The starting design was a 65-residue minibinder directed at a DUF4376 domain-containing protein from Tumebacillus sp. BK434.

Target sequence: MATLEEVKAAKDAQLVYLCDFSIRQGFISKALGTAHTYPSDMEAQANLQSSIKRLENEPSKEVVIFKTMEAGFLPHTLEQLRQVLNDGFDHGENMIIRRELLRTQVEQAKNVQEVVSIVW

Starting binder sequence: SRKRRREQRALARAQYNFIYAALDAEGKATPEVMDRAWDELLELADEGAPIPPYDEKTLDFLARQ

Modelled complex:
Amino acid sequence: MATLEEVKAAKDAQLVYLCDFSIRQGFISKALGTAHTYPSDMEAQANLQSSIKRLENEPSKEVVIFKTMEAGFLPHTLEQLRQVLNDGFDHGENMIIRRELLRTQVEQAKNVQEVVSIVW
Amino acid sequence: SRKRRREQRALARAQYNFIYAALDAEGKATPEVMDRAWDELLELADEGAPIPPYDEKTLDFLARQ
């Protein structure tokens, strides 16, 4: 039968994968005035950084058409893209903090029932 | 993508391992229960659907089926 330590190890692994999955599902930003969801995979992050760099280097260009998950490609200003970038960083930090808070609860759990009650 | 599918499969496996450890600690991890759990996780992964929390109530229900 599985020991408390084995159940804790399985919960820890679950939390790592849930955190990684949640980071990669995308994040919400109100940079356009209302909430939109933005992709957060590596390609999306590279495109965001490239779009910011393009607006910084081309002063006559006021917007870049940038992807949102609900409404497709929409115009964004440099200020709006910088807010999207910051919101993406905050999302990643919030997911990591959530994982670590839950993993601390797992470490302190005294029985299997307490471990099972710790949910993402 | 191939990377996203691999990630969903890895998450499904981590969920399966937790369900097994939690049920096995109470002697409830029968082959029938674990086969049902795996089928559900594969279906959710194939659909890209959210994985439920598998809290105590859900684990008890799964074990009684």
């Amino acid at each position: 039968m599985a020991t408390l330590e084995e159940v804790k190890a399985a919960k820890d692994a679950q939390l790592v994968y849930l955190c990684d999955f949640s980071i990669r599902q995308g994040f919400i930003s109100k940079a356009l005035g209302t909430a939109h969801t933005y992709p957060s995979d590596m390609e999306a992050q590279a495109n965001l950084q490239s779009s910011i760099k393009r607006l910084e280097n081309e002063p006559s260009k006021e917007v870049v058409i940038f992807k949102t998950m609900e409404a497709g490609f929409l115009p964004h200003t440099l200020e709006q893209l910088r807010q999207v970038l910051n919101d993406g960083f905050d999302h990643g930090e919030n997911m990591i903090i959530r994982r670590e808070l839950l993993r601390t609860q797992v470490e302190q759990a005294k029985n299997v029932q307490e471990v099972v009650s710790i949910v993402w | 993508s191939r990377k996203r599918r691999r990630e969903q499969r890895a998450l499904a496996r981590a969920q399966y391992n937790f369900i097994y450890a939690a049920l096995d600690a109470e002697g409830k991890a029968t082959p029938e229960v674990m086969d049902r759990a795996w089928d559900e996780l594969l279906e959710l992964a194939d659909e890209g659907a959210p994985i439920p929390p598998y809290d105590e109530k859900t684990l008890d229900f799964l074990a009684r089926q």

The binder's first helix lay across a largely helical surface, from E7, salt-bridged to target R24, to D24 and A25 near the target's N-terminus. Between them, L11 and F18 made mostly nonpolar contacts. The third helix reached target Q113, V116 and V119. All structures and binding outcomes here came from computation, not experiment.

## Variant 1: L11F/A22L

Predicted affinity after L11F/A22L stood far below that of the starting design. Binder L11 had nestled against target Y17, L18 and F21, while A22 only grazed V7, V112 and V116. Both larger side chains could have crowded the interface, but no reliable bound structure emerged to show this.

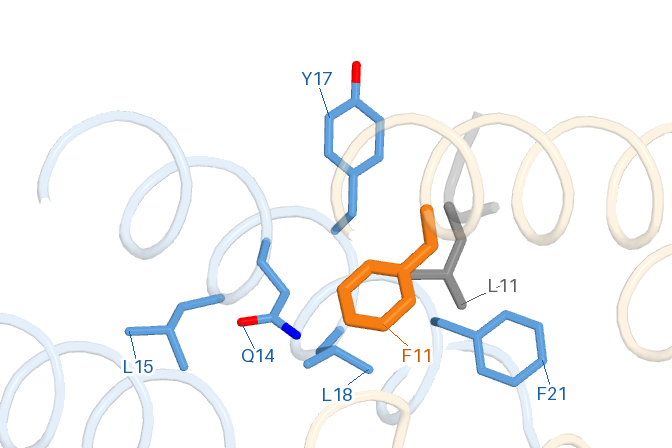
L11F, overlaid on the earlier pose near target Y17, L18 and F21, with the old side chain gray, the new one orange and target residues blue. The close-ups each come from a single predicted structure, whose polar contacts are dashed; the description keeps to bonds found in a majority of the models.

## Variant 2: A10I/D24E

With A10I/D24E, the binder ended up binding much worse in the prediction. Binder A10 had rested on target Y17, and D24 had hydrogen-bonded to the backbone of target A2. Glutamate keeps the charge but reaches farther, perhaps overshooting that partner. The complex could not be modelled reliably, and isoleucine may have been equally responsible.

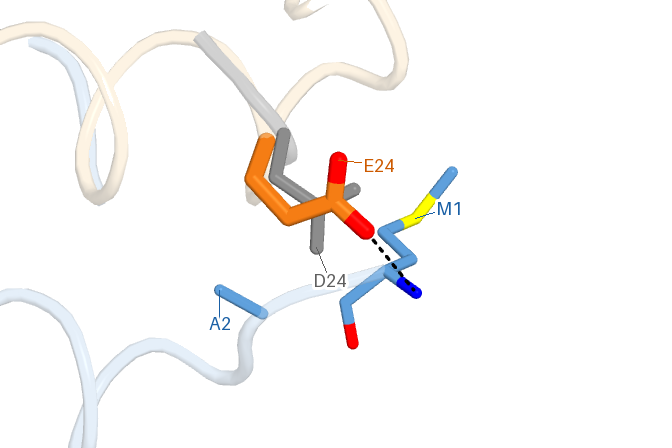
D24E beside target M1 and A2.

## Variant 3: E7K/Y54R

Introducing E7K/Y54R brought a steep decline in predicted binding and left the binder's placement uncertain. Lysine at binder position 7 would replace attraction to target R24 with repulsion, a plausible cause. Binder Y54 had only brushed target V116, although its replacement could also have contributed.

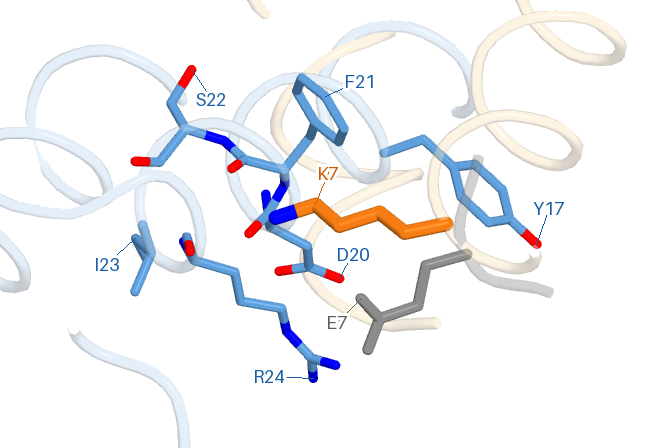
E7K, overlaid on the earlier pose near target D20, F21 and R24.

## Variant 4: A14L/A25L

Once A14L/A25L was made, binding was predicted to be far poorer. Binder A14 had touched target Y17, and A25 had sat against target A2 and V112. Either leucine might have fitted badly where a methyl group had sufficed, but no dependable model distinguished them.

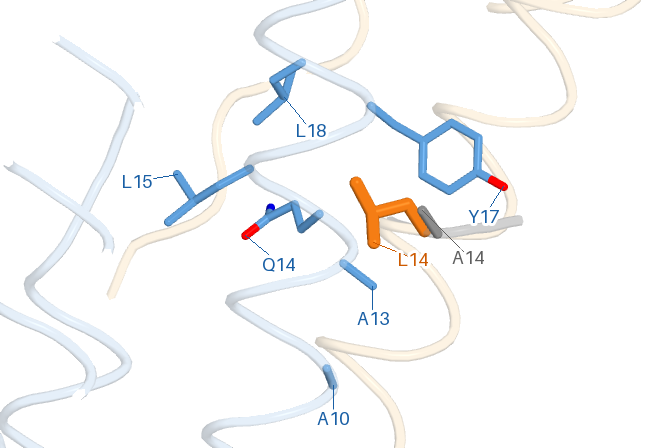
A14L, overlaid on the earlier pose near target A13, Q14 and Y17.

## Variant 5: L11V/F18Y

Computed affinity after L11V/F18Y fell well below that of the working design, with no convincing binding arrangement. Valine would shorten the binder's reach toward target Y17, L18 and F21. Binder F18 had lain among target A10, K11, Q14 and V116, where an added hydroxyl might be buried without a hydrogen-bonding partner.

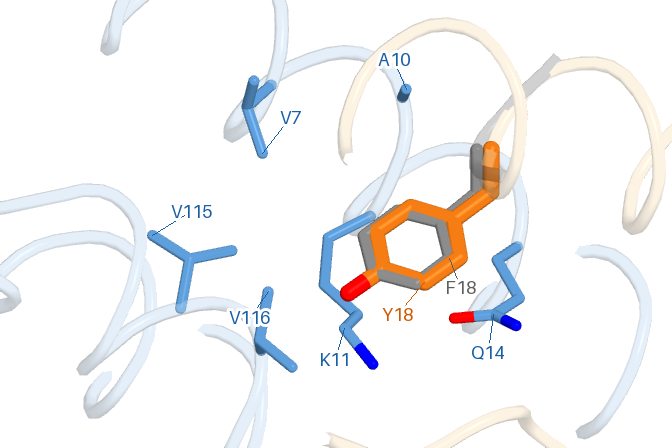
F18Y among target V7, A10, K11, Q14, V115 and V116.

## Variant 6: A14Y/F18L

As for A14Y/F18L, the binder came out much weaker in the calculation and could not be placed with confidence. The changes put a bulky ring next to target Y17 and removed the one beside target A10 and V116. Crowding at one site, lost packing at the other, or both could explain the result.

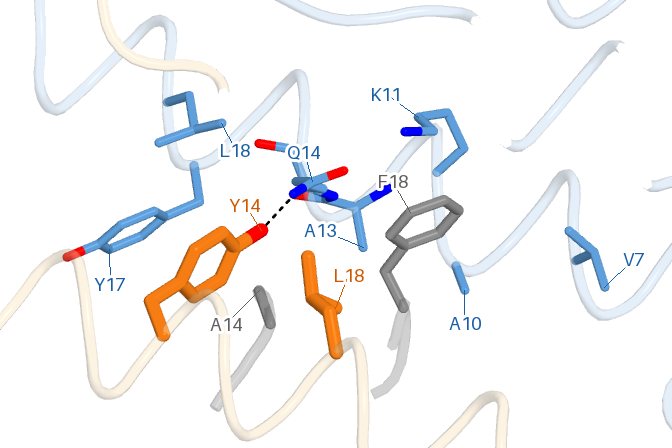
A14Y and F18L near target A10, K11, Q14 and Y17.

## Variant 7: E7D/F18V

E7D/F18V produced a large drop in predicted binding. Aspartate preserved the charge at binder position 7 but may have been too short to reach target R24. Valine would fill much less space than binder F18 had, and it favors helices less. Neither explanation could be checked against a trustworthy structure.

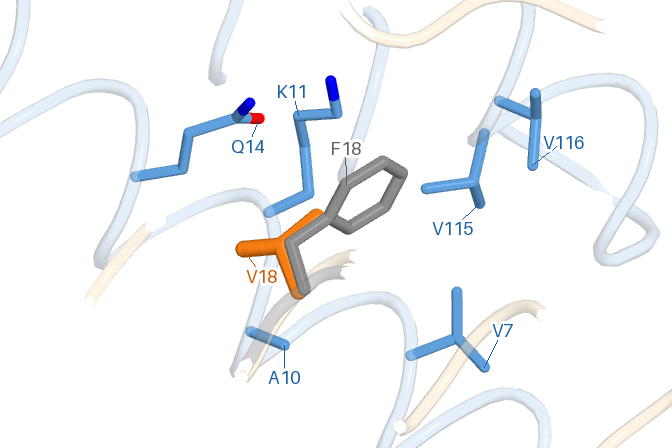
F18V, overlaid on the earlier pose near target A10, K11 and V116.

## Variant 8: F18K/D55S

With F18K/D55S in place, binding was expected to be much poorer, and no clear bound arrangement appeared. Lysine would bring a positive charge into the largely nonpolar site of binder F18, close to target K11. That seemed the likelier difficulty, since binder D55 had only skimmed target V116 and V119, but the changes were not separated.

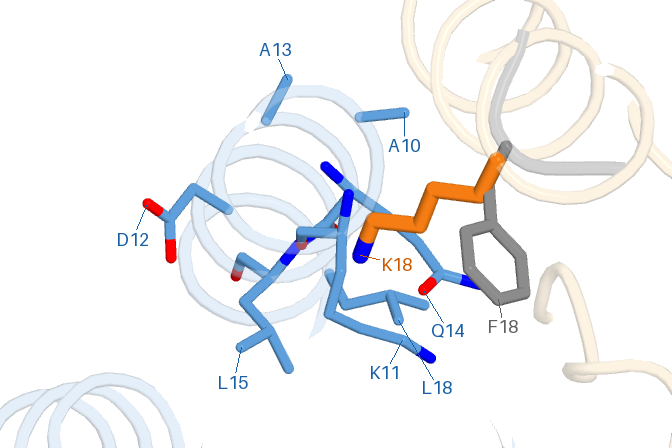
F18K, overlaid on the earlier pose near target A10, K11 and Q14.

## Variant 9: E7N/A25G

Modelled affinity after E7N/A25G lay far beneath that of the working design, and the binding geometry was unresolved. Neutral asparagine could not keep the salt bridge to target R24. Glycine removed the methyl group that had met target A2 and V112, and may also have loosened the binder's helix.

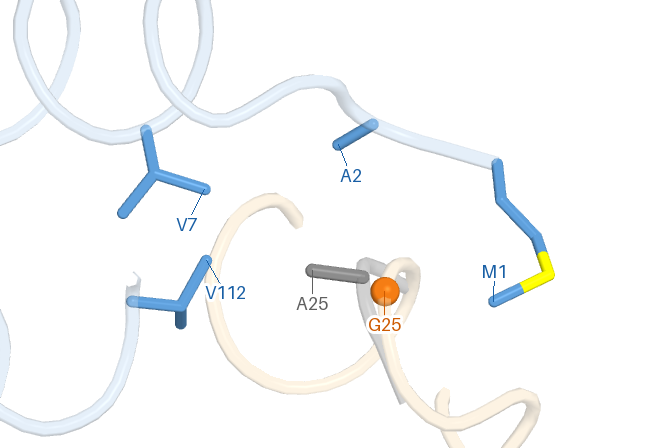
A25G, overlaid on the earlier pose near target A2 and V112.

## Variant 10: R36E/K57R

Given R36E/K57R, the binder ended up with better predicted binding, and this variant became the working design. Neither position 36, in the binder's second helix, nor 57, in its third, touched the target consistently before or after. The contacts therefore did not explain the gain; an effect on the binder's fold or overall charge was possible.

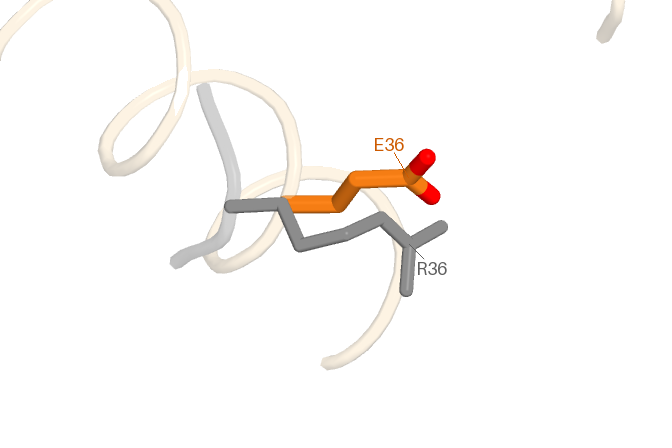
R36E, with no target residue close enough to be drawn.

## Variant 11: F18H/E26Q

Adding F18H/E26Q led to a sharp decline in computed binding, without a credible bound structure. In the working design, binder F18 contacted target A10, K11, Q14, V115 and V116, while E26 had no stable partner on the target. Histidine's smaller, more polar ring probably suited that site less well, though E26Q was not tested alone.

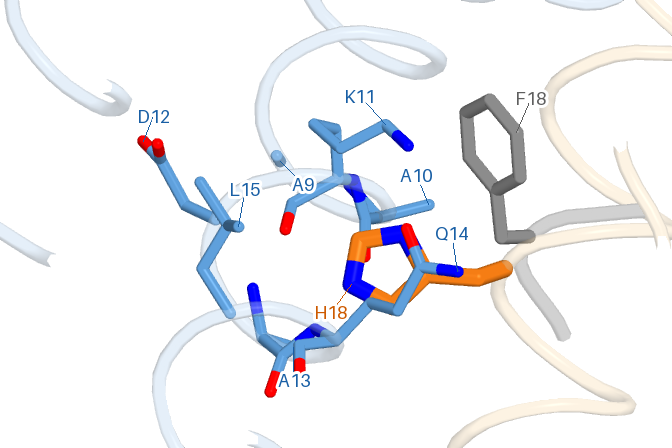
F18H, overlaid on the earlier pose near target A10, K11 and Q14.

## Variant 12: A14I/P53A

When A14I/P53A was made, binding was predicted to be better, and both changes were carried forward. Where binder A14 had touched only target Y17, isoleucine also reached A13 and Q14, plausibly filling spare space with nonpolar surface. Position 53 made no persistent target contact in either the previous working design or this variant, but replacing proline could have steadied the third helix and shared in the gain.

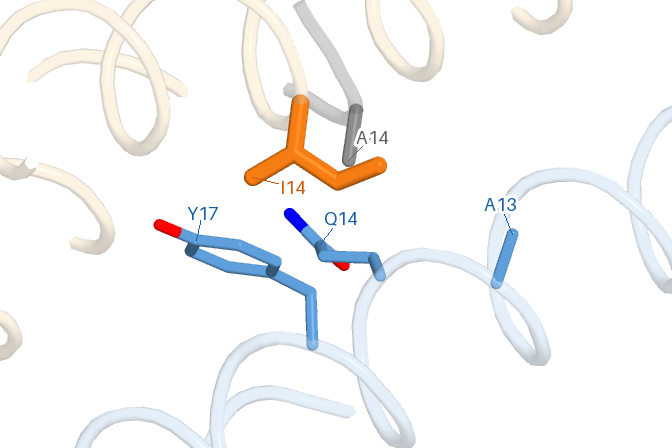
A14I beside target A13, Q14 and Y17.

## Variant 13: R4T/D24F

Predicted affinity after R4T/D24F stood far below that of the new working design. Binder R4 had made only glancing contact with target Q25. Phenylalanine at position 24 could not supply aspartate's side-chain hydrogen bond to the backbone of target A2, suggesting a cause, although the modelled complex was too uncertain to confirm it.

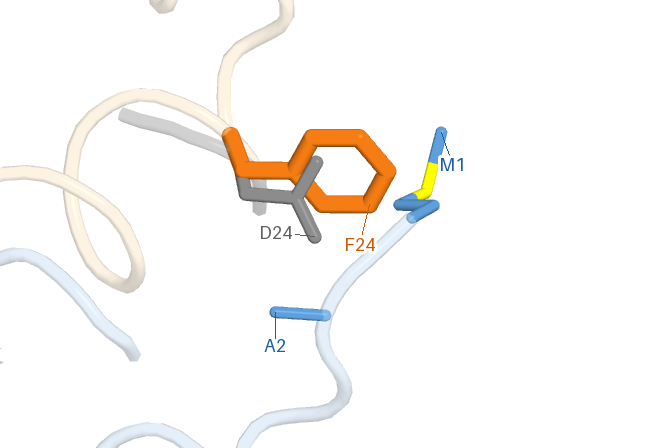
D24F beside target M1 and A2.

## Variant 14: I14M/F18Y

With I14M/F18Y, the binder was predicted to bind much worse. Binder M14 kept isoleucine's contacts with target A13, Q14 and Y17. Y18 still met target A10, K11 and Q14 but lost V7, V115 and V116, while binder A25 gained contact with target V112. The hydroxyl may have kept the ring away from the valines, though methionine's flexibility could also have carried a cost.

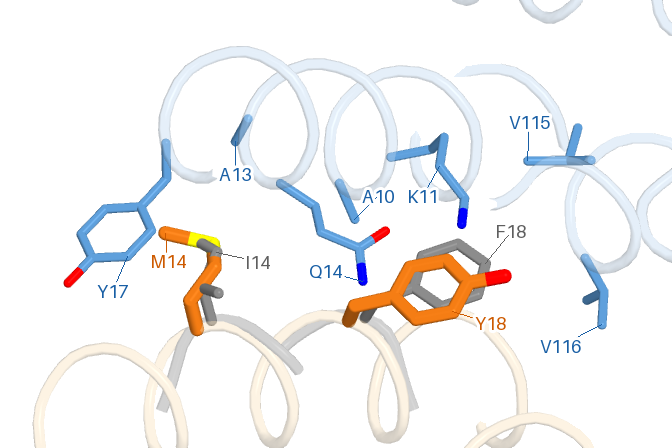
I14M and F18Y near target A10, Q14, Y17, V115 and V116.

## Variant 15: Q15M/L59I

Introducing Q15M/L59I gave no appreciable shift in predicted binding, and the working design was retained. Binder position 15 exchanged a hydrogen bond to target Q14 for packing against Q14 and L18. Position 59 kept target V119 but lost V116. Gains and losses may have cancelled, or both may have been small.

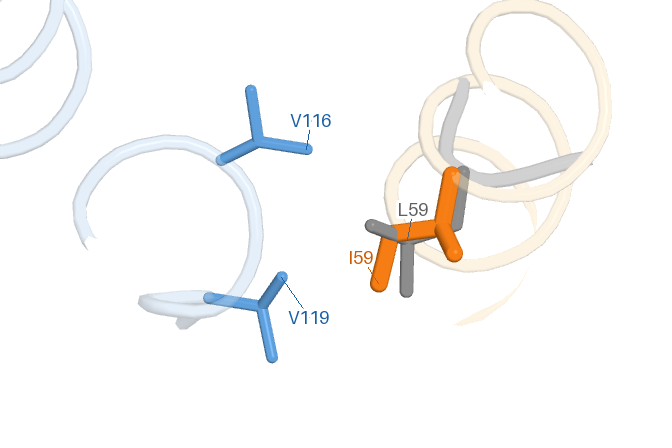
L59I beside target V116 and V119.

## Variant 16: I14H/D24I

After I14H/D24I, binding was expected to be far poorer, and the binder found no well-defined position. Histidine put a polar ring where binder I14 had fitted against target A13, Q14 and Y17. Isoleucine at position 24 removed the carboxylate that had bonded to the backbone of target A2. Either loss could have mattered.

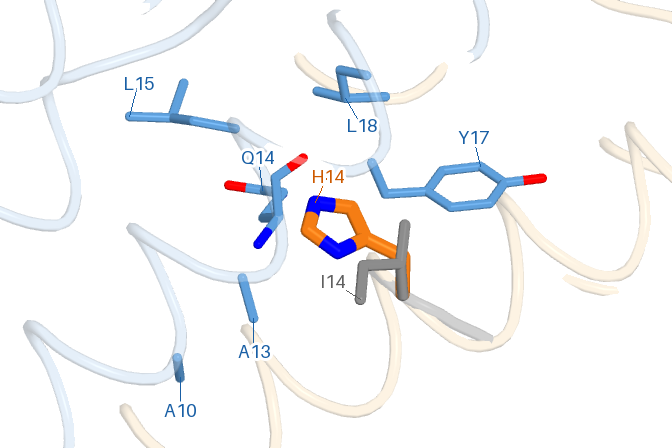
I14H, overlaid on the earlier pose near target A13, Q14 and Y17.

## The resulting design

The best design was variant 12, A14I/R36E/P53A/K57R relative to the start, with better predicted binding and a confidently modelled interface.

Final binder sequence: SRKRRREQRALARIQYNFIYAALDAEGKATPEVMDEAWDELLELADEGAPIPAYDERTLDFLARQ

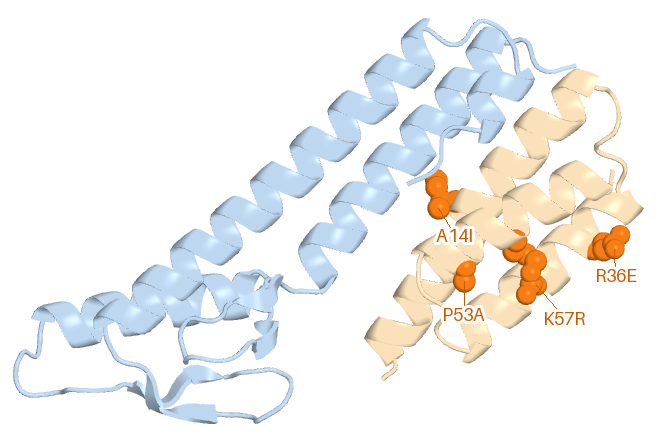
The final complex, with the target pale blue, the binder pale orange and the side chains that differ from the start as orange spheres.

Because changes always came in pairs, preferences at single positions remained inferences. The predictions favored a nonpolar center on the binder's first helix: L11 against target Y17 and F21, I14 against A13, Q14 and Y17, and F18 among V7, A10, K11, V115 and V116. Every variant replacing F18 fared far worse, whether with a smaller, polar or charged residue. Size alone did not explain position 14, since leucine, methionine, tyrosine and histidine all appeared in much poorer variants.

Polar contacts flanked this center, with binder E7 pairing with target R24 and hydrogen-bonding to Q25, and D24 bonding to the backbone of A2. On the third helix, I51 met target L18, F21 and W120, D55 bonded to the backbone of W120, and L59 and L62 covered V116. Positions 15 and 59 tolerated a joint change.

Overall, the predictions favored keeping leucine, isoleucine and phenylalanine at binder positions 11, 14 and 18, with small alanines at 10, 22 and 25. They argued against adding polarity at position 18, and against altering the charge or length of the acidic side chains at 7 and 24.